User: The target is a sterol carrier protein from Roseobacteraceae.

Target sequence: MTKPTLEEMTAEMRKRVGEDSGFGHTVKFNFGDDGVIFIDAKNVPHVVSNEDNDAETIVNIKFGDFCKISDGSKDPTEAFMAGRMTIDGNVDAGWKLGSIIGPDRA

Starting antibody Fv, numbered sequentially along each chain: VH: EVQLLESGGRLVQPGGSLTLSCAASGFTFSSYVMSWLRQAPGKGLEWVSGIFRNEGTTYYAASVKGRFTISRDNSKNTLYLQMNSLTADDTAVYYCAKLRRTSFFQYSFDYWGQGTLVTVSS VL: DIQMTQSPSTLSASVGDRVNITCRASQSIVLALAWYQQKPGKAPKFLMYKVSNLHTGVPSRFSGSGSGTEFTLTISSLQPDDFATYYCQHSVLLSITFGQGTKVEIK

A model of the two together, with the target as the first chain:
Amino acid sequence: MTKPTLEEMTAEMRKRVGEDSGFGHTVKFNFGDDGVIFIDAKNVPHVVSNEDNDAETIVNIKFGDFCKISDGSKDPTEAFMAGRMTIDGNVDAGWKLGSIIGPDRA
Amino acid sequence: EVQLLESGGRLVQPGGSLTLSCAASGFTFSSYVMSWLRQAPGKGLEWVSGIFRNEGTTYYAASVKGRFTISRDNSKNTLYLQMNSLTADDTAVYYCAKLRRTSFFQYSFDYWGQGTLVTVSS
Amino acid sequence: DIQMTQSPSTLSASVGDRVNITCRASQSIVLALAWYQQKPGKAPKFLMYKVSNLHTGVPSRFSGSGSGTEFTLTISSLQPDDFATYYCQHSVLLSITFGQGTKVEIK
Repeated sequence: MTKPTLEEMTAEMRKRVGEDSGFGHTVKFNFGDDGVIFIDAKNVPHVVSNEDNDAETIVNIKFGDFCKISDGSKDPTEAFMAGRMTIDGNVDAGWKLGSIIGPDRA
Repeated sequence: EVQLLESGGRLVQPGGSLTLSCAASGFTFSSYVMSWLRQAPGKGLEWVSGIFRNEGTTYYAASVKGRFTISRDNSKNTLYLQMNSLTADDTAVYYCAKLRRTSFFQYSFDYWGQGTLVTVSS
Repeated sequence: DIQMTQSPSTLSASVGDRVNITCRASQSIVLALAWYQQKPGKAPKFLMYKVSNLHTGVPSRFSGSGSGTEFTLTISSLQPDDFATYYCQHSVLLSITFGQGTKVEIK
């Protein structure tokens, strides 16, 4: 199993998010020591970077688990239930994460 | 064709115990979140319990937590509900259901069994 | 927990009528809402998801709409097969909530 680097995953997220995902919020995926992926999906065109900016919603998760959720091999609801993923800040925006990550991305 | 068949429903005295089974076929059972739901006579639908596919995480409605245990045996394509400390409020038709993920944190019940009746009465 | 309240509880209608069933959430919901149909003595059938997306095999006379706290299931021209009880359902993580049901009866 080949795990992407943070840079590779950031590029993939930029591709998935595109110019306008419809998400409408700012979100930061916090991987701890492995860094962050910050997404400004409040403005068009959307911005994706590794800068540790403040965001409306912060998703705390290990990078490896994030990659597994993104490729569909791990269930995001089970990860949240098991305490492997937590959501801080705007929790209502957290419910919309399917527009930018997970197995339901078209 | 997806098929779910519940069994084990019967008359039980208050305080009693009962195990329900659900035999699944027509889909890859181990790949799906599964649930039990129930419907008391003349009442609406109530979700009871669910069990996930990856780590087997279980979750329960407040009304049954601590009394009911959901489990699955993926090698037998079978879902179980162990029910303890039963009361009259547990009288219902119990349904086994397959879940479909409809959004990142949302599920809907796309296939249901025909149900098995549990009656808790003296 | 989000409470789902359906109205009306019972609706009398004739074949050919346009029928609207309302589901109201106790808080604004931005996530998908599902609908189910249940006939007496039968298990529920999955009808619709994401507010307006029909499940496979559901006739096009069924449609859904709404956002925020209010959602509507519409049957554009009621058929004999449509006399049933309808439930809305919302789930956020493990908070799985059904409306209390709307029974559609023949007038």

All structures and binding outcomes here are computed predictions, not laboratory measurements.

What does heavy-chain Y107M + light-chain L93H do?

Model: It ranks far worse than the start. Y107 in CDR-H3 hydrogen-bonds to target D75, and L93 in CDR-L3 rests against target F80 and W95. The variant cannot be placed reliably. Methionine lacks the hydroxyl and histidine is more polar than leucine, so either could be responsible.

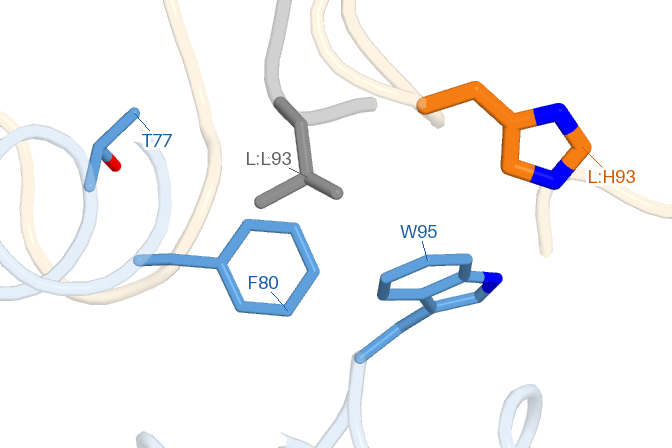
Light-chain L93H overlaid on the earlier pose near target T77, F80 and W95, with the old side chain gray, the new one orange and target residues blue. Each close-up shows one of several predicted models, with close polar atoms joined by dashes; the text counts only contacts that most of the models share.

User: And heavy-chain F105Y?

Model: This variant scores below the start, with an uncertain binding mode. F105 in CDR-H3 nestles among target P76, F80, M85, I87 and W95. That greasy environment probably offers an added hydroxyl no partner.

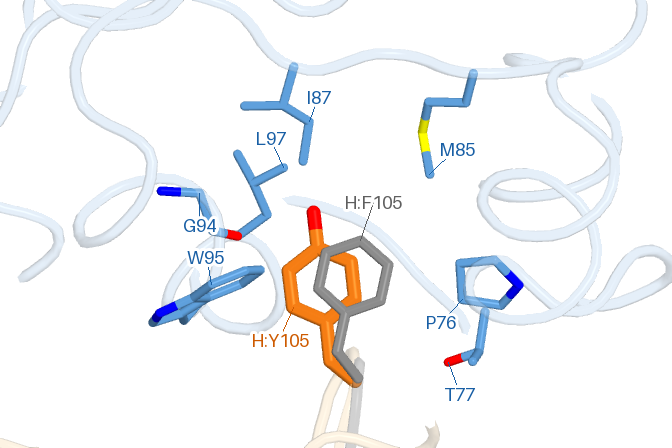
Heavy-chain F105Y on the earlier pose, among target P76, M85, I87 and W95.

User: What about heavy-chain V33A + F52H + R101K?

Model: It falls far below the start, and no dependable pose emerges. V33 only grazes the target, but F52 in CDR-H2 covers target T77, E78 and M81, and R101 in CDR-H3 forms salt bridges with target D75 and D104. Lysine keeps the charge, though the combined edits leave its adequacy unknown.

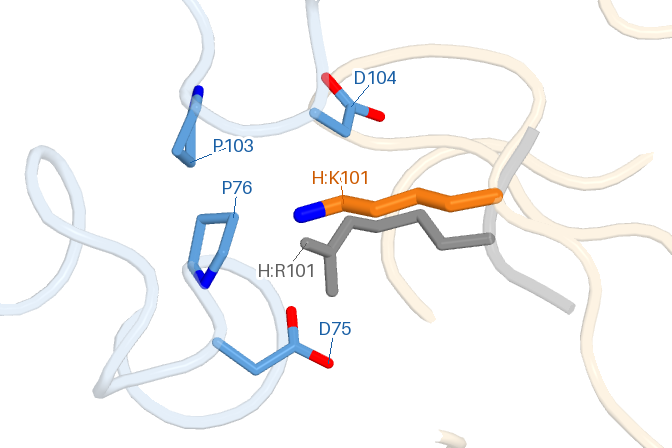
Heavy-chain R101K beside target D75, P103 and D104.

User: How does heavy-chain N54S + light-chain L93T fare?

Model: It ranks level with the start, which remains the current lead. Serine drops N54's hydrogen bonds to the target backbone at S73 and D75, while threonine trades target F80 and W95 for T77. Those original contacts appear dispensable, unless the edits offset each other.

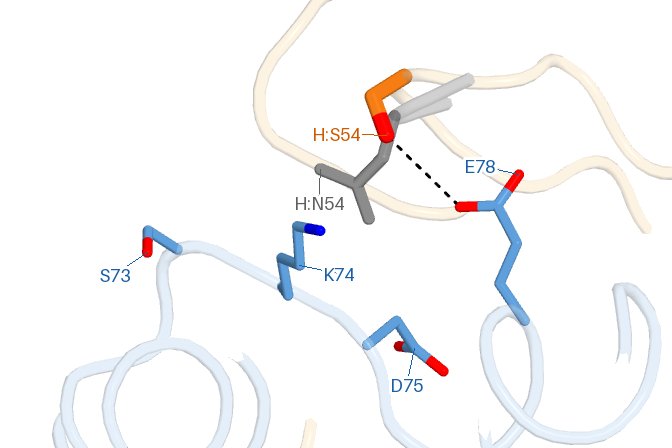
Heavy-chain N54S near target S73, K74, D75 and E78.

User: What happens with light-chain K50F?

Model: It scores far above the start and becomes the current lead. The CDR-L2 lysine has no stable contact, whereas phenylalanine lies across target G98, S99, G102 and P103. Glycines leave the backbone exposed, which likely suits a flat ring, as does proline. Heavy-chain R101 also gains a hydrogen bond to the target's I69 backbone.

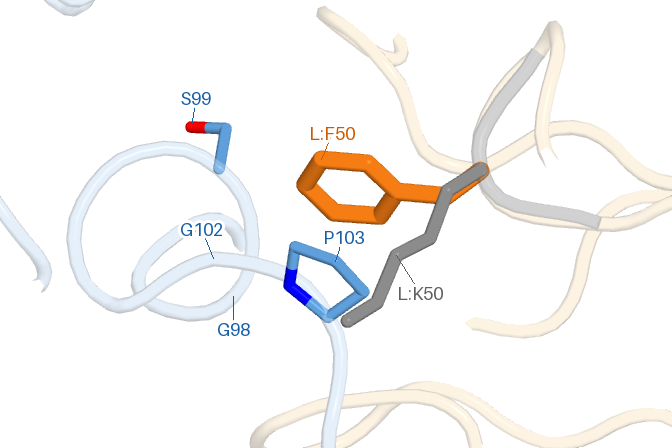
Light-chain K50F against target G98, S99, G102 and P103, with the old binder overlaid on the new pose.

User: And heavy-chain F104Y + light-chain L94T?

Model: The pair ranks far worse than the current lead, leaving the pose unresolved. F104 in CDR-H3 sits among target I69, P76, L97 and I101, and L94 touches target T77 and M81. Both edits bring hydroxyls to largely nonpolar contacts, a plausible cost.

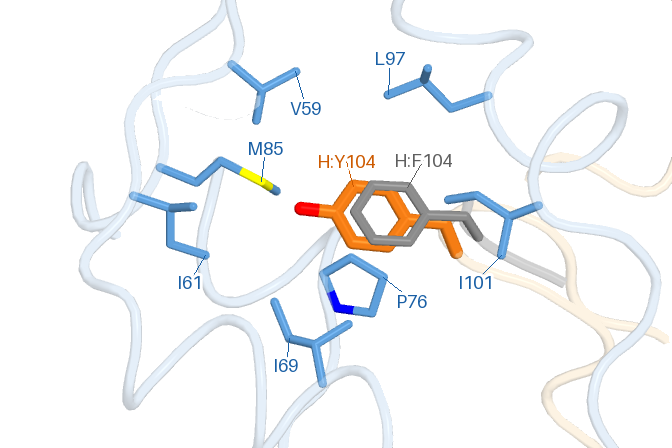
Heavy-chain F104Y on the earlier pose, among target I69, P76, L97 and I101.

User: What about heavy-chain N54R + R101F?

Model: This scores far below the current lead, without a trustworthy pose. N54 now hardly reaches the target, but R101 bonds to the target backbone at I69 and K74 and pairs with target D104. Phenylalanine can do neither, making it the likelier culprit.

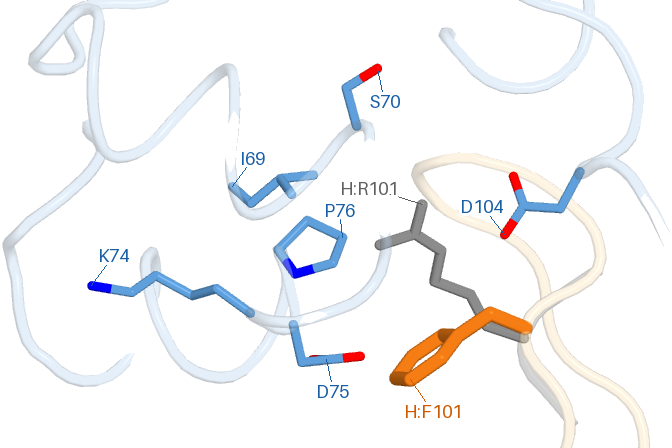
Heavy-chain R101F on the earlier pose, near target I69, K74 and D104.

User: How about heavy-chain S103D + F105Y + light-chain L31I?

Model: It ranks far worse, and its placement is unclear. S103 hydrogen-bonds to the target backbone at G98 and G102, where aspartate might be repelled by carbonyl oxygens. F105Y is already unfavorable alone in the starting design, while L31 merely brushes target S99.

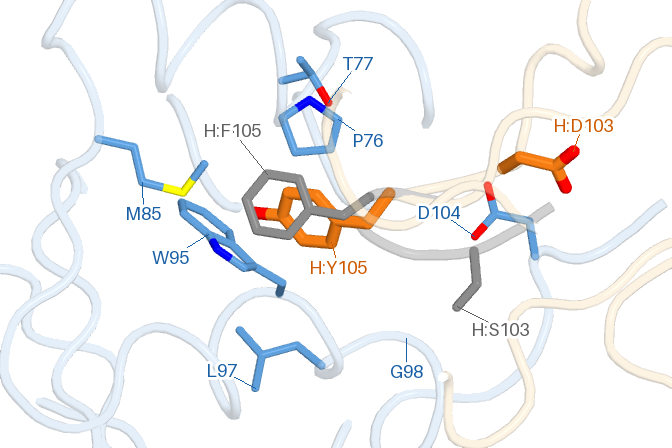
Heavy-chain F105Y + S103D on the earlier pose, near target M85, W95, G98 and D104.

User: And heavy-chain R101L + light-chain L94E?

Model: The variant lands far below the current lead, with no convincing complex. Leucine cannot reproduce arginine's hydrogen bonds or salt bridge, and glutamate puts a charge where L94 meets target T77 and M81. Either may hurt.

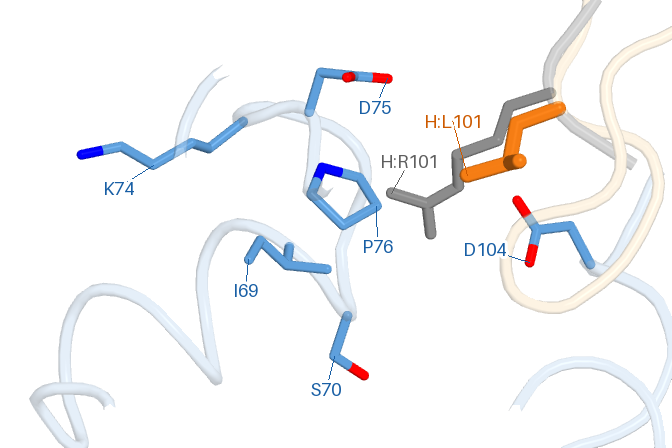
Heavy-chain R101L on the earlier pose, beside target I69, K74 and D104.

User: What does light-chain L31N + L93E + L94M do?

Model: It ranks far worse, and the model settles on no arrangement. L31 is peripheral, and methionine keeps position 94 nonpolar. Suspicion falls on charging L93, which lies against target T77, F80 and W95, but that edit is not isolated.

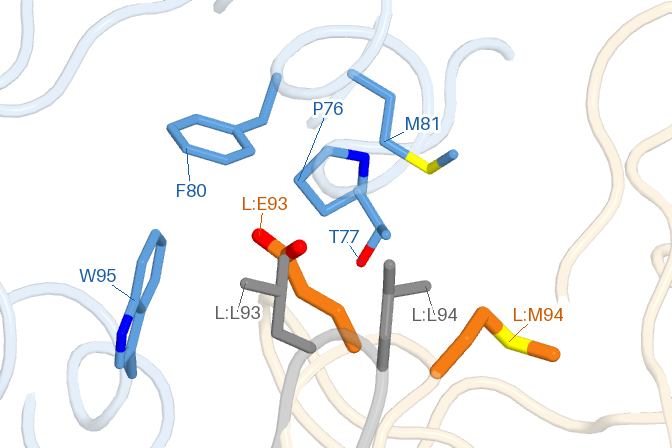
Light-chain L93E + L94M on the earlier pose, near target T77, F80, M81 and W95.

User: What about heavy-chain F104W + light-chain S95Q?

Model: It scores above the current lead and replaces it. Tryptophan keeps target I69, P76 and I101, leaves L97, and reaches F29 and F66, suggesting a pocket with room for a larger ring. Light-chain position 95 has no lasting contact before or after, so tryptophan is the likelier contributor, though both edits carry forward.

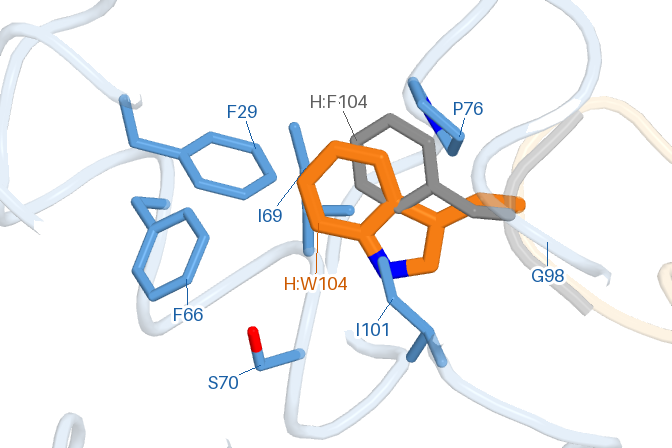
Heavy-chain F104W among target F29, F66, I69, P76 and I101.

User: And heavy-chain T57W + light-chain V30L + L31N?

Model: This ranks better, and all three edits enter the current lead. In CDR-H2, tryptophan extends threonine's contact with target M81 to E78 and A82. In CDR-L1, leucine adds target F23 to K96 and S99, while N31 preserves a backbone hydrogen bond to target S99. Broader packing may explain the gain, but the credit cannot be divided.

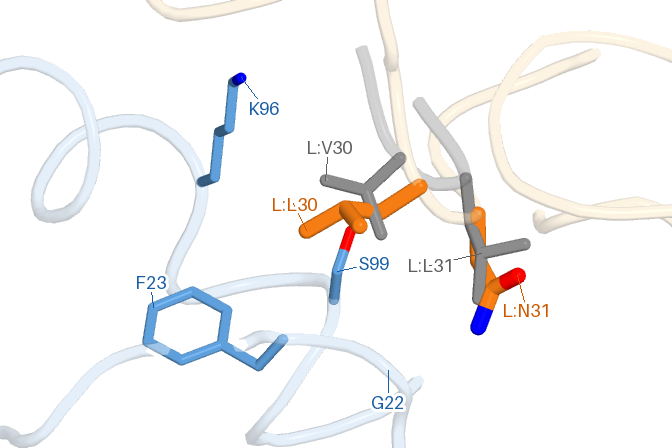
Light-chain V30L + L31N beside target F23, K96 and S99.

User: How does heavy-chain S103H fare?

Model: It scores far below the current lead. Histidine still touches target G98 but loses serine's hydrogen bonds to the G98 and G102 backbone. Heavy-chain R101 loses its backbone bonds too, and light-chain F50 leaves target G98. The spot seems to need a small hydrogen-bond donor.

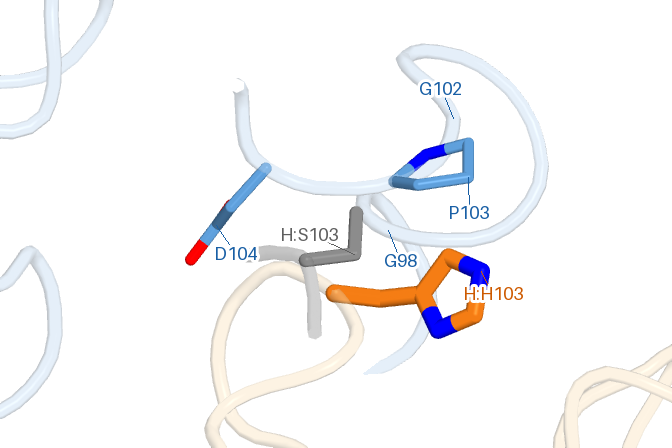
Heavy-chain S103H near target G98, G102, P103 and D104.

User: What about light-chain F50L + N53A?

Model: The variant ranks far worse. F50's contacts from target G98 to P103 vanish, as does N53's with P103, and neither replacement holds the target. This fits the idea that an aromatic face matters here, although alanine may share the blame.

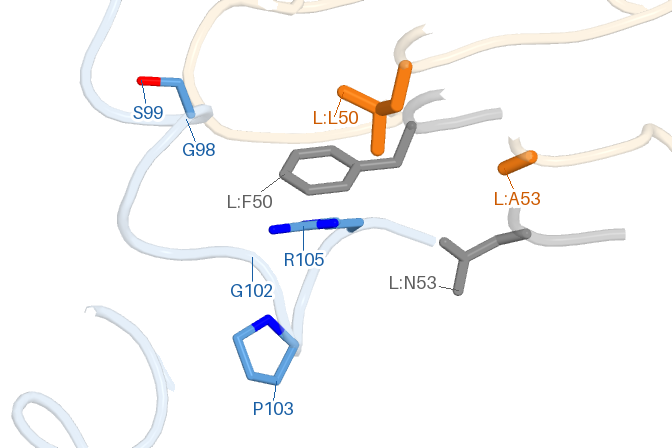
Light-chain F50L + N53A beside target G98, S99, G102 and P103.

User: And heavy-chain R101I + Y107D + light-chain L30S?

Model: It scores far below the current lead, and the pose moves. Isoleucine exchanges R101's polar network for contact with target P103. Aspartate loses Y107's hydrogen bonds to target D75 and T77 and may be repelled by D75. Serine keeps target K96 but gives up F23 and S99.

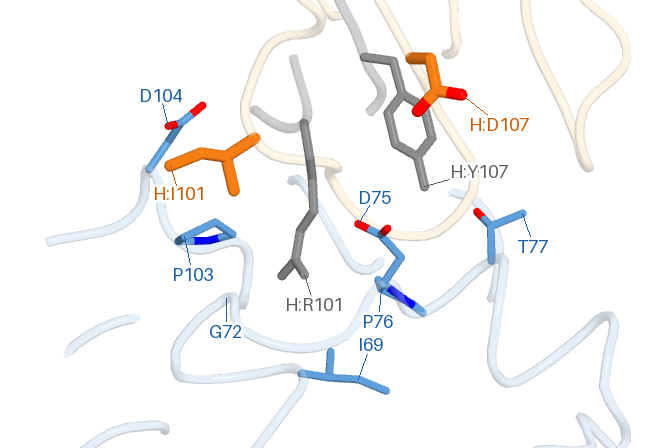
Heavy-chain R101I + Y107D near target I69, D75, T77, P103 and D104.

User: What happens with heavy-chain W57T + R101P + light-chain L30V?

Model: It ranks far worse. Two edits restore starting residues: threonine hydrogen-bonds to target E78 but loses M81 and A82, and valine retains only target K96. Proline makes none of R101's contacts and may distort CDR-H3, whose T102 also loses its backbone bond to target D104.

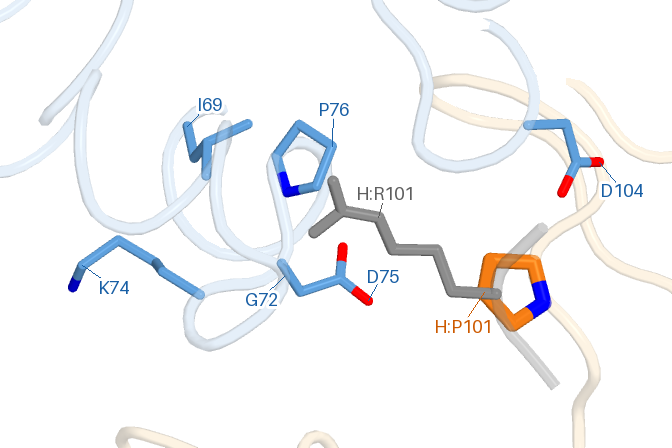
Heavy-chain R101P near target I69, K74, D75 and D104.

User: How about heavy-chain V33T + light-chain V92E?

Model: This pair scores above the current lead and takes its place. Glutamate in CDR-L3 keeps valine's contact with target W95 and adds a salt bridge to target K96. Threonine in CDR-H1 just skims target E78, where valine has no stable contact. The charge pairing is the more plausible explanation, though it is not tested alone.

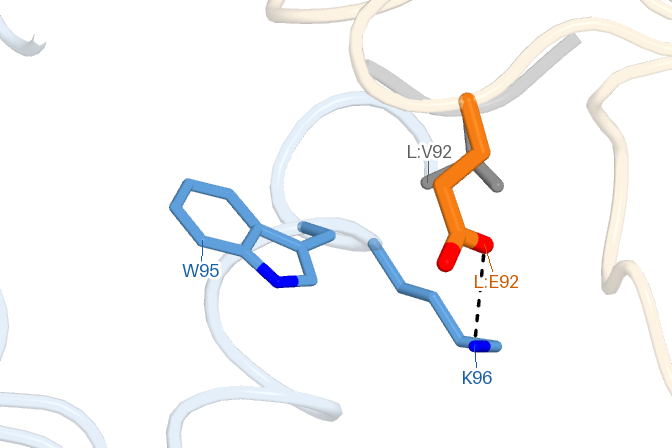
Light-chain V92E beside target W95 and K96.

User: And heavy-chain F105I + light-chain S28V + N31D?

Model: It ranks far worse, with no reliable pose. Isoleucine removes the ring lying against target P76, T77, M85 and W95, perhaps filling that space poorly. S28 only grazes target K96, and N31 bonds to target S99 through backbone, but their edits could also contribute.

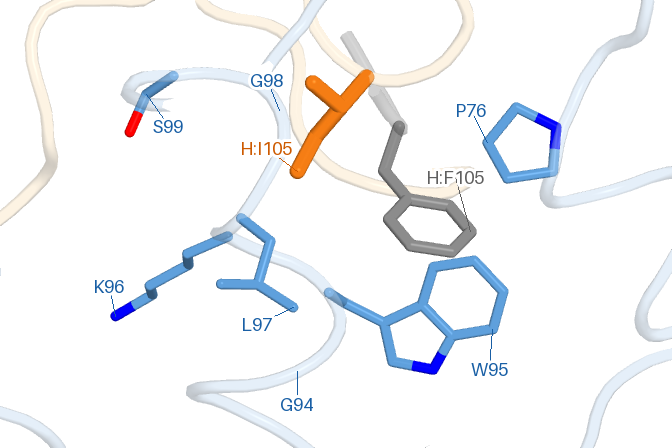
Heavy-chain F105I near target P76, W95, L97 and G98.

User: Which design comes out best overall?

Model: The one carrying heavy-chain V33T + T57W + F104W and light-chain V30L + L31N + K50F + V92E + S95Q. It scores far above the start, with a confidently predicted interface.

Final sequence: VH: EVQLLESGGRLVQPGGSLTLSCAASGFTFSSYTMSWLRQAPGKGLEWVSGIFRNEGWTYYAASVKGRFTISRDNSKNTLYLQMNSLTADDTAVYYCAKLRRTSWFQYSFDYWGQGTLVTVSS VL: DIQMTQSPSTLSASVGDRVNITCRASQSILNALAWYQQKPGKAPKFLMYFVSNLHTGVPSRFSGSGSGTEFTLTISSLQPDDFATYYCQHSELLQITFGQGTKVEIK

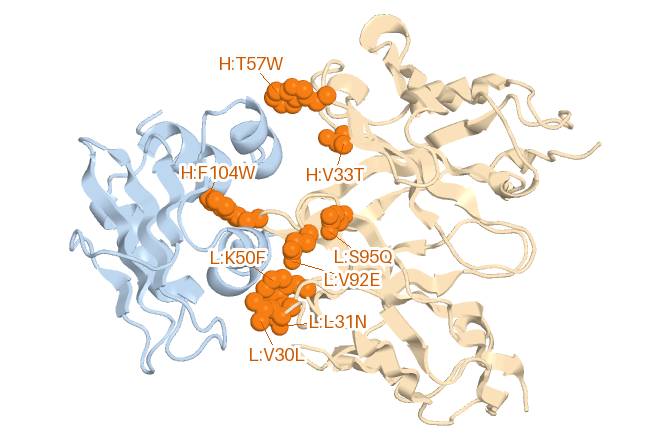
The final complex, with the target pale blue, the binder pale orange and side chains differing from the start as orange spheres.

User: What does this target want from a binder?

Model: The predictions favor aromatic rings on its nonpolar surfaces: heavy-chain W104 in the pocket lined by target F29, F66 and I69, heavy-chain F105 against target M85 and W95, and light-chain F50 over target G98 to P103. Heavy-chain F52 and W57 around target M81, and light-chain L30 at target F23, extend the packing.

They also favor precise polar partners: heavy-chain R101 for target D104 and nearby backbone, small heavy-chain S103 for the target backbone at G98 and G102, heavy-chain Y107 for target D75 and T77, and light-chain E92 for target K96.

They disfavor tyrosine at heavy-chain 105 and histidine at heavy-chain 103. On weaker evidence from combined edits, avoid replacing heavy-chain R101 or Y107, adding a hydroxyl at heavy-chain 104, removing the rings at heavy-chain 105 or light-chain 50, and placing acids at light-chain 93 or 94.